The target was the circadian clock protein KaiB from Betaproteobacteria.

Target sequence: MGEHGKFKYRFLLYVTGRTPRSLRACANLRHICEQYLGGEGIAYELSLIDILEHPELAETAHILATPAMIRTAPPPVCRIIGDLSDAAKVLAALGILDSDLPSGPSHKENMP

Starting binder sequence: PLSRREKLLLRIILYDVFMDFVEENKEKIDKLSFEELYEIYKKLVRKLHPNIKGLTDEIIKKGFKKLYEAYKAQ

Predicted complex (target, then binder):
């Protein structure tokens, strides 16, 4: 059981196997989180979901295309489709524009 | 017959591969025929997903046609 409220940002990344697009999306999201959250001491959790292994999770989350990132915290929920290669676009869509966020380094990566 | 979940999975696979296909073949898309492009796409699908059940040539071609038509309309 994870600790409630420990992570300020939580991300689910849905991918389709170990294809080049899947690998790029994973690497890109990790880089964004490391550079703009981890580097600022902001706690985040990143979970990778391979829909070939967990097709029921794609259905439950209404995933229609991969790679798909869903930020489940903070509200509101944010969804981005694609390999997340344009970091500026991803950051703008996520609202990560303020460098004065409180410190509290914590990092967790999940593979369900 | 394929379940609803299996159909969803195949649709997602075909879309994901199509995006790789577009990136890899940007210079060819406007030069090659539909059938030539379909053969390239089919090979990529089989390379990336060799063991996906129910992914018949008919399903791949139908999916490719829909995705290609949507791409050209953009």
């Amino acid at each position: 059981m994870g600790e409630h409220g420990k992570f300020k940002y939580r991300f689910l990344l849905y991918v389709t196997g170990r294809t080049p697009r899947s690998l790029r999306a994973c690497a890109n999201l990790r880089h964004i989180c490391e550079q703009y959250l981890g580097g600022e001491g902001i706690a985040y959790e990143l979970s990778l979901i391979d829909i070939l292994e967990h097709p029921e999770l794609a259905e439950t989350a209404h995933i229609l295309a991969t790679p798909a990132m869903i930020r489940t915290a903070p509200p509101p929920v944010c969804r981005i489709i694609g390999d997340l290669s344009d970091a500026a676009k991803v950051l703008a869509a996520l609202g990560i524009l303020d460098s004065d966020l409180p410190s509290g380094p914590s990092h967790k990566e999940n593979m369900p | 017959p394929l379940s609803r979940r299996e159909k969803l999975l195949l649709r997602i696979i075909l879309y994901d591969v199509f995006m790789d296909f577009v990136e890899e073949n940007k210079e060819k898309i406007d030069k090659l025929s539909f059938e030539e492009l379909y053969e390239i796409y089919k090979k990529l699908v089989r390379k990336l997903h060799p063991n996906i059940k129910g992914l018949t040539d008919e399903i791949i071609k139908k999916g490719f046609k829909k995705l290609y038509e949507a791409y050209k309309a953009q």

All the structures and binding effects described here were computed, and none was measured.

## Mutant 1: positions 12 and 19

Once binder isoleucine 12 was changed to valine and methionine 19 to tryptophan, predicted affinity was far lower than for the starting baseline. On the binder's first helix, Ile12 had nestled among target Ile51, Ile63, Leu64, Ala65 and Thr66, while Met19 lay against target Arg21. The mutant could not be placed reliably, so the cause remained open.

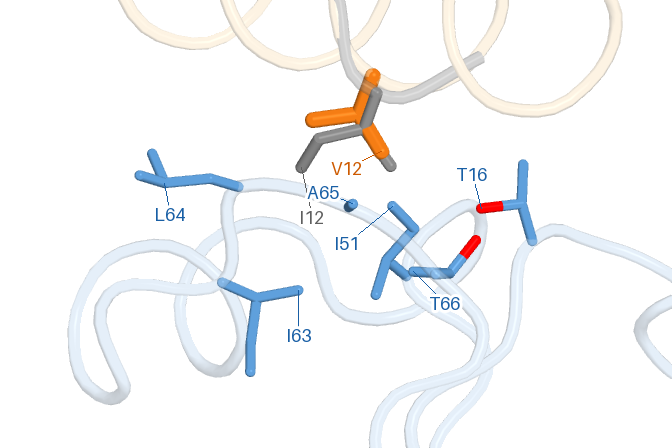
Isoleucine 12 to valine near target Ile51 and Ile63 to Thr66, with the old side chain gray, the new one orange and target residues blue. Each close-up shows one of several predicted models, with close polar atoms joined by dashes; the text goes by what most predictions agree on, which may be fewer bonds.

## Mutant 2: positions 11 and 12

Our model estimated that arginine 11 to tyrosine, with isoleucine 12 to valine, greatly diminished binding. Either side chain at 11 only grazed target Leu64. Val12, one carbon smaller than isoleucine, kept target Ile51, Leu64 and Ala65 but lost Ile63 and Thr66, suggesting that it underfilled this largely hydrophobic patch.

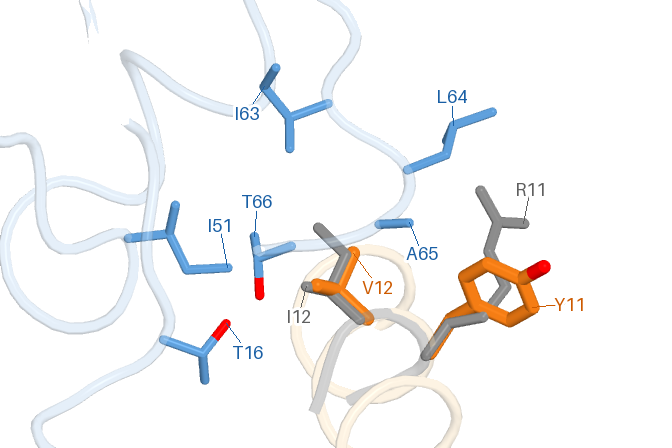
Arginine 11 to tyrosine and isoleucine 12 to valine, beside target Ile51, Leu64 and Ala65.

## Mutant 3: positions 12 and 13

With isoleucine 12 to leucine and isoleucine 13 to arginine, predicted binding went sharply down. No dependable pose emerged. Leucine branches differently and may have fitted the patch poorly, or arginine may have brought an unwelcome charge to where Ile13 had met target Leu52.

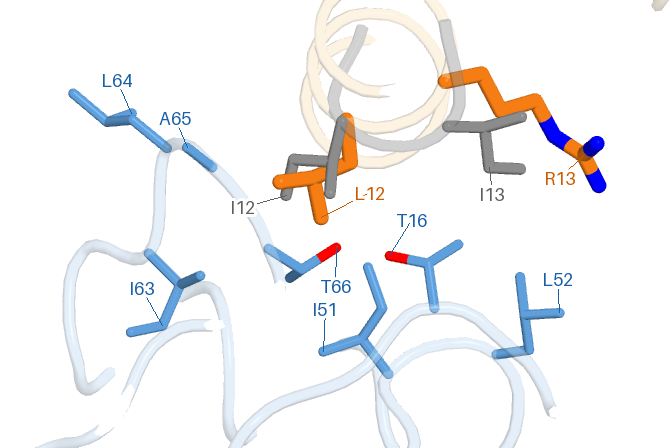
Isoleucine 12 to leucine and isoleucine 13 to arginine, near target Ile51, Leu52 and Ala65.

## Mutant 4: positions 9 and 48

The computed outcome for leucine 9 to methionine and leucine 48 to lysine was a large loss against the baseline. Leu9 had covered target Ile51 and Leu52, and Leu48, on the binder's second helix, had rested on target Thr19. Added flexibility or charge could have disturbed these contacts, but the mutant's position was too uncertain to tell.

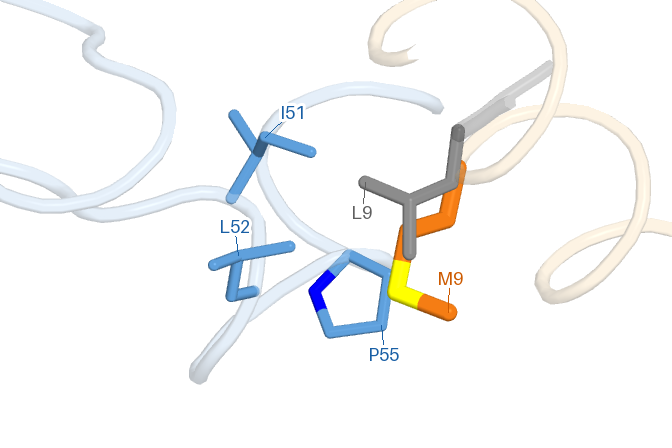
Leucine 9 to methionine, with target Ile51, Leu52 and Pro55.

## Mutant 5: positions 13 and 16

In the mutant carrying isoleucine 13 to alanine and aspartate 16 to glycine, the binder's modelled hold was much weaker. Ala13 no longer reached target Leu52, and Gly16 gave up aspartate's hydrogen bond to target Thr19 and salt bridge to target Arg21. A new contact between binder His49 and target Thr16 apparently could not compensate.

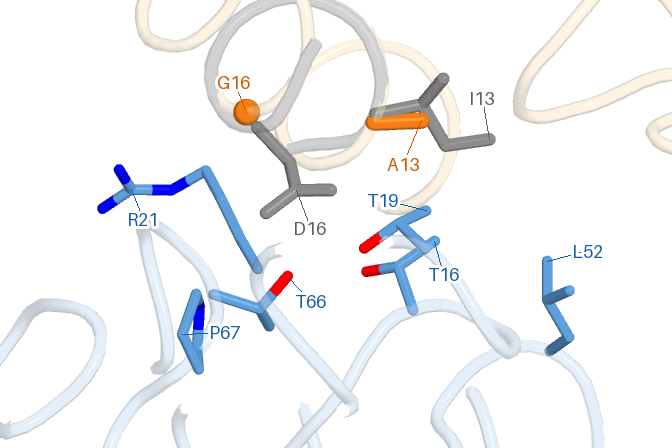
Isoleucine 13 to alanine and aspartate 16 to glycine, near target Thr19, Arg21 and Leu52.

## Mutant 6: positions 5 and 49

Once arginine 5 became isoleucine and histidine 49 became phenylalanine, predicted affinity was higher, and this mutant became the baseline. Ile5 sacrificed a salt bridge to target Glu59 but packed against target Pro55, Glu56 and Glu59. In a binder loop, His49 had only brushed target Thr16, Thr19 and Leu52, whereas Phe49 sat against all three, plausibly because a nonpolar ring suited their methyl groups. Binder Leu8 also gained target Ala58, and binder Asp16 a hydrogen bond to target Thr66. Neither mutation could be credited alone.

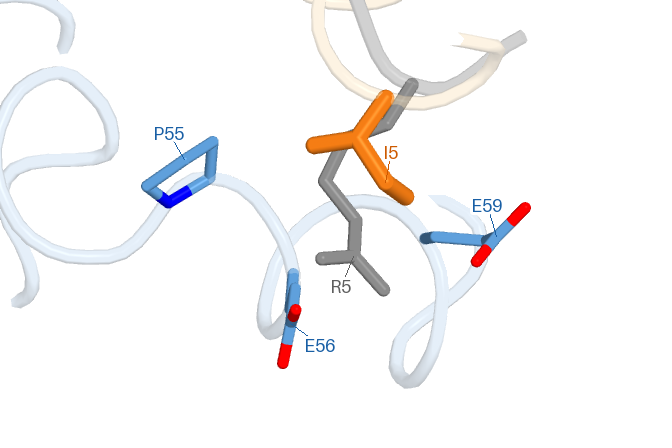
Arginine 5 to isoleucine, beside target Pro55, Glu56 and Glu59.

## Mutant 7: positions 9 and 20

Our model estimated that leucine 9 to isoleucine, with aspartate 20 to proline, severely reduced binding. There was no trustworthy pose to inspect. Asp20 had touched target Pro20 and Arg21, and proline probably disrupted the binder's main helix there, although altered branching beside target Ile51 and Leu52 could also have mattered.

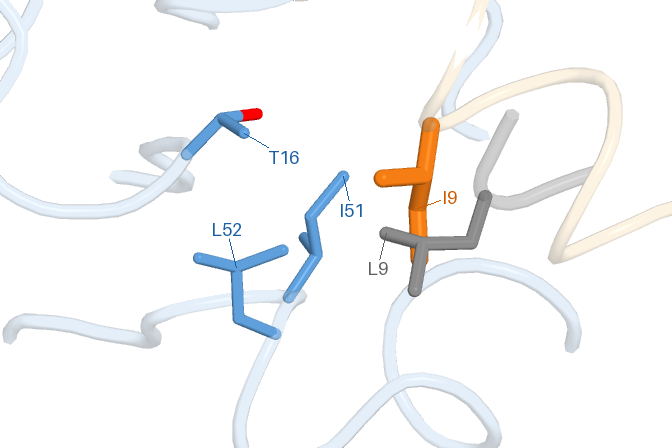
Leucine 9 to isoleucine, with target Thr16, Ile51 and Leu52.

## Mutant 8: positions 15 and 16

With tyrosine 15 to lysine and aspartate 16 to histidine, predicted binding went up, and both mutations joined Ile5 and Phe49 in the baseline. Lys15 leaned on target Ala65, as tyrosine had. His16 kept aspartate's hydrogen bonds to target Thr19 and Thr66, added one to the Thr66 backbone, and packed against target Arg21. The salt bridge to Arg21 passed from binder position 16 to Asp20, and binder Leu9 gained target Pro55. Histidine's ability to pack while hydrogen bonding was a plausible explanation, though its effect was not isolated.

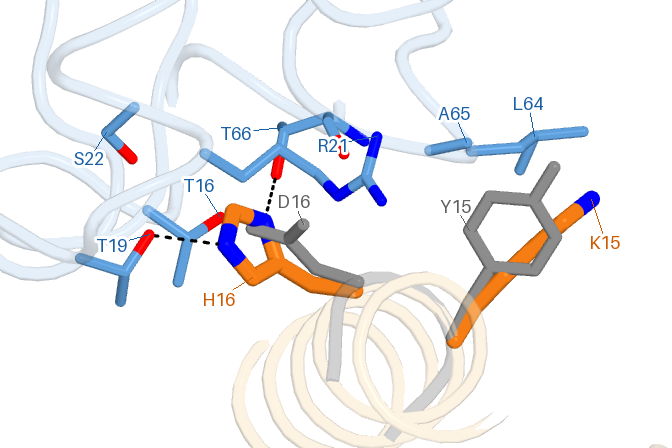
Tyrosine 15 to lysine and aspartate 16 to histidine, near target Thr19, Arg21, Ala65 and Thr66.

## Mutant 9: positions 8 and 19

For leucine 8 to tryptophan and methionine 19 to tyrosine, the computed result was a loss relative to the baseline. Trp8 added target Ile51, Pro55 and Ile63 to leucine's Ala58 and Glu59, and Tyr19 added target Ala65 to Arg21. Binder Leu9, however, lost target Pro55. The bulky rings may have shifted the helix, but the contacts did not clearly explain the result.

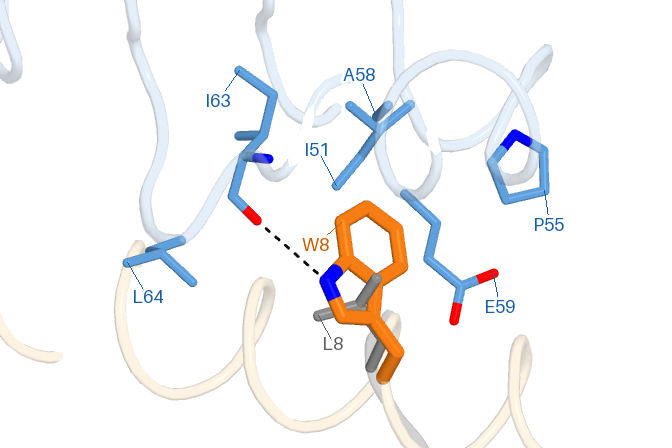
Leucine 8 to tryptophan, among target Ile51, Pro55, Ala58, Glu59 and Ile63.

## Mutant 10: positions 13 and 23

In the mutant with isoleucine 13 to tryptophan and glutamate 23 to tryptophan, the predicted hold was far weaker. Its placement was unresolved. Ile13 had by now only skimmed target Thr16 and Leu52, but Glu23 had formed salt bridges with target Arg21 and Arg24, which no tryptophan could reproduce.

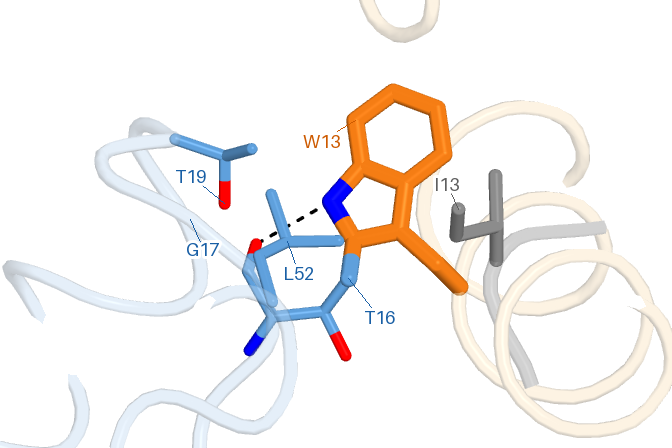
Isoleucine 13 to tryptophan, near target Thr16, Thr19 and Leu52.

## Mutant 11: positions 12 and 19

Once isoleucine 12 became threonine and methionine 19 became glycine, expected affinity was much lower. With no convincing pose, I could only infer that threonine was too small and polar for the patch around target Ile51, or that glycine loosened the helix and removed the packing on target Arg21.

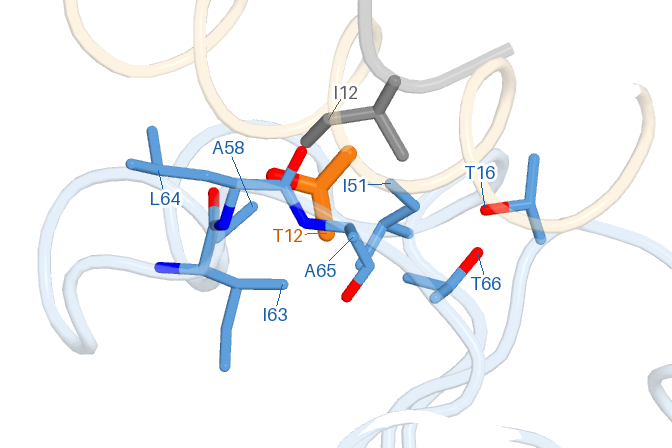
Isoleucine 12 to threonine, laid onto the earlier design's pose near target Ile51 and Ile63 to Thr66.

## Mutant 12: positions 5 and 48

Our model estimated that isoleucine 5 to valine, with leucine 48 to isoleucine, diminished binding. Val5 kept target Pro55 but exchanged Glu56 for Glu59, while Ile48 still met target Thr19. A less snug fit was possible, though such modest contact changes explained little.

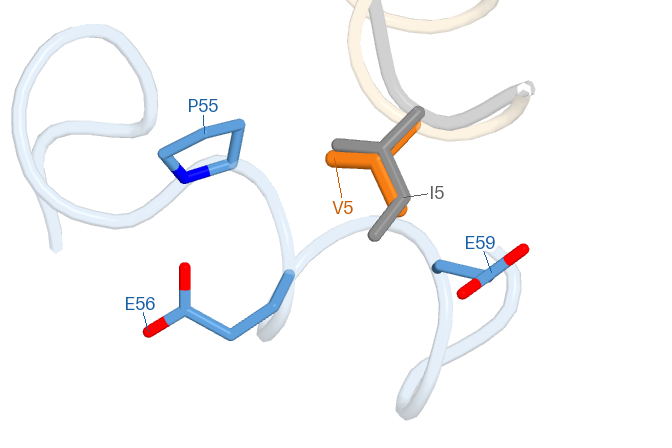
Isoleucine 5 to valine, beside target Pro55, Glu56 and Glu59.

## Mutant 13: positions 23 and 49

With glutamate 23 to arginine and phenylalanine 49 to tyrosine, predicted binding fell steeply. The mutant had no well-defined pose. The charge reversal probably turned attraction to target Arg21 and Arg24 into repulsion, and tyrosine's hydroxyl may have been awkward where Phe49 had met target Thr16, Thr19 and Leu52.

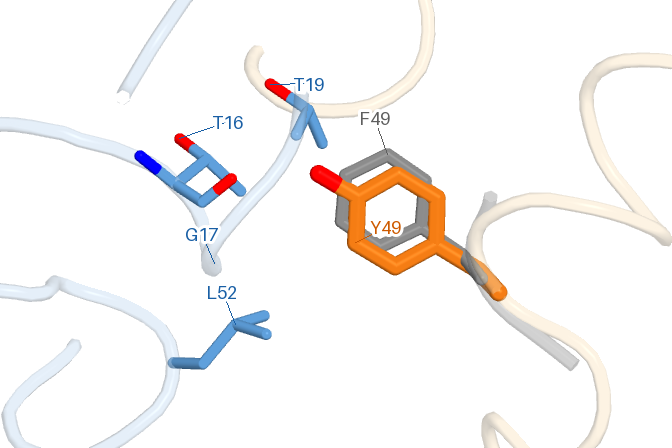
Phenylalanine 49 to tyrosine, laid onto the earlier design's pose near target Thr16, Thr19 and Leu52.

## Mutant 14: positions 15 and 20

Against the baseline, the computed outcome for lysine 15 to serine and aspartate 20 to glycine was a heavy loss. The pose was uncertain, but serine may have been too short to reach target Ala65, and glycine could not replace the salt bridge to target Arg21. Both residues also tend to weaken helices.

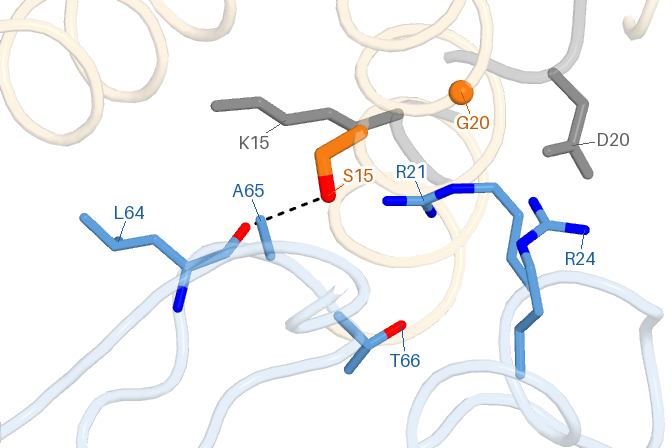
Lysine 15 to serine and aspartate 20 to glycine, near target Arg21, Arg24 and Ala65.

## Mutant 15: positions 8 and 16

In the mutant combining leucine 8 to methionine with histidine 16 to aspartate, the modelled hold was weaker. Met8 added target Pro55, while binder Leu9 lost that contact and Leu48 lost target Thr19. Asp16 regained its salt bridge to target Arg21 and still bonded to target Thr66, but lacked histidine's hydrogen bonds to Thr19 and the Thr66 backbone. Like mutant 8, this pointed toward histidine without isolating it.

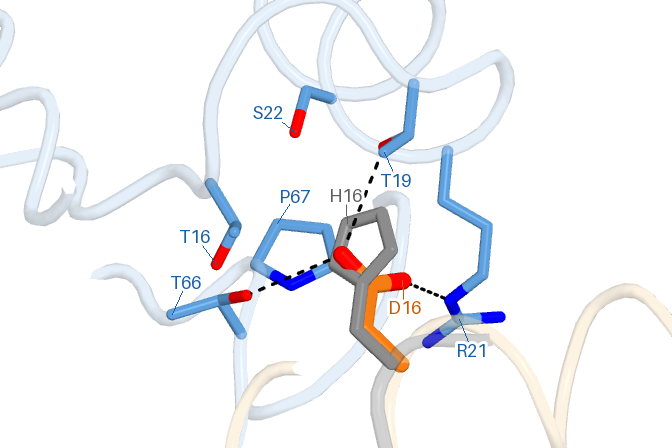
Histidine 16 to aspartate, among target Thr19, Arg21 and Thr66.

## Mutant 16: positions 5 and 19

Once isoleucine 5 became alanine and methionine 19 became phenylalanine, predicted affinity was lower. Ala5 kept target Pro55 but lost Glu56, and Phe19 simply took methionine's place against target Arg21. As with valine, a smaller side chain at 5 may have covered too little surface.

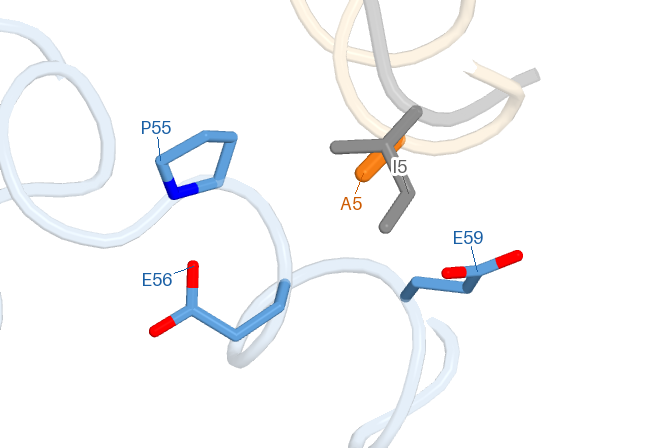
Isoleucine 5 to alanine, beside target Pro55, Glu56 and Glu59.

## The final design

Mutant 8 was the best overall, carrying arginine 5 to isoleucine, tyrosine 15 to lysine, aspartate 16 to histidine and histidine 49 to phenylalanine. It was predicted to bind far better than the starting design, with a confidently modelled interface.

Final binder sequence: PLSRIEKLLLRIILKHVFMDFVEENKEKIDKLSFEELYEIYKKLVRKLFPNIKGLTDEIIKKGFKKLYEAYKAQ

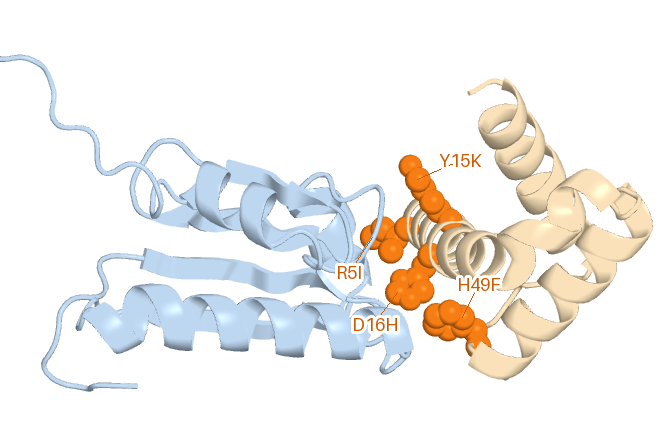
The final complex, with the target pale blue, the binder pale orange and the side chains that differ from the start as orange spheres.

Because mutations came in pairs, preferences at single positions remained inferences. The predictions favored an aliphatic face on the binder's first helix: Ile5, Leu8 and Leu9 over the target surface from Ile51 to Glu59, and Ile12 against target Ile51 and Leu64 to Thr66. Binder Leu48 and Phe49 extended the nonpolar packing to target Thr19, with Phe49 also covering Thr16 and Leu52. Further along the first helix, the favored chemistry was more polar: Lys15 by target Ala65, His16 hydrogen bonding to target Thr19 and Thr66, and acids at 20 and 23 facing target Arg21, with Glu23 also reaching Arg24. Flexible Met19 lay against that same Arg21.

The predictions argued against replacing Ile12, shrinking Ile5, putting aromatic rings at 19, removing or reversing the acidic charges at 20 and 23, and placing glycine or proline within the binding helix.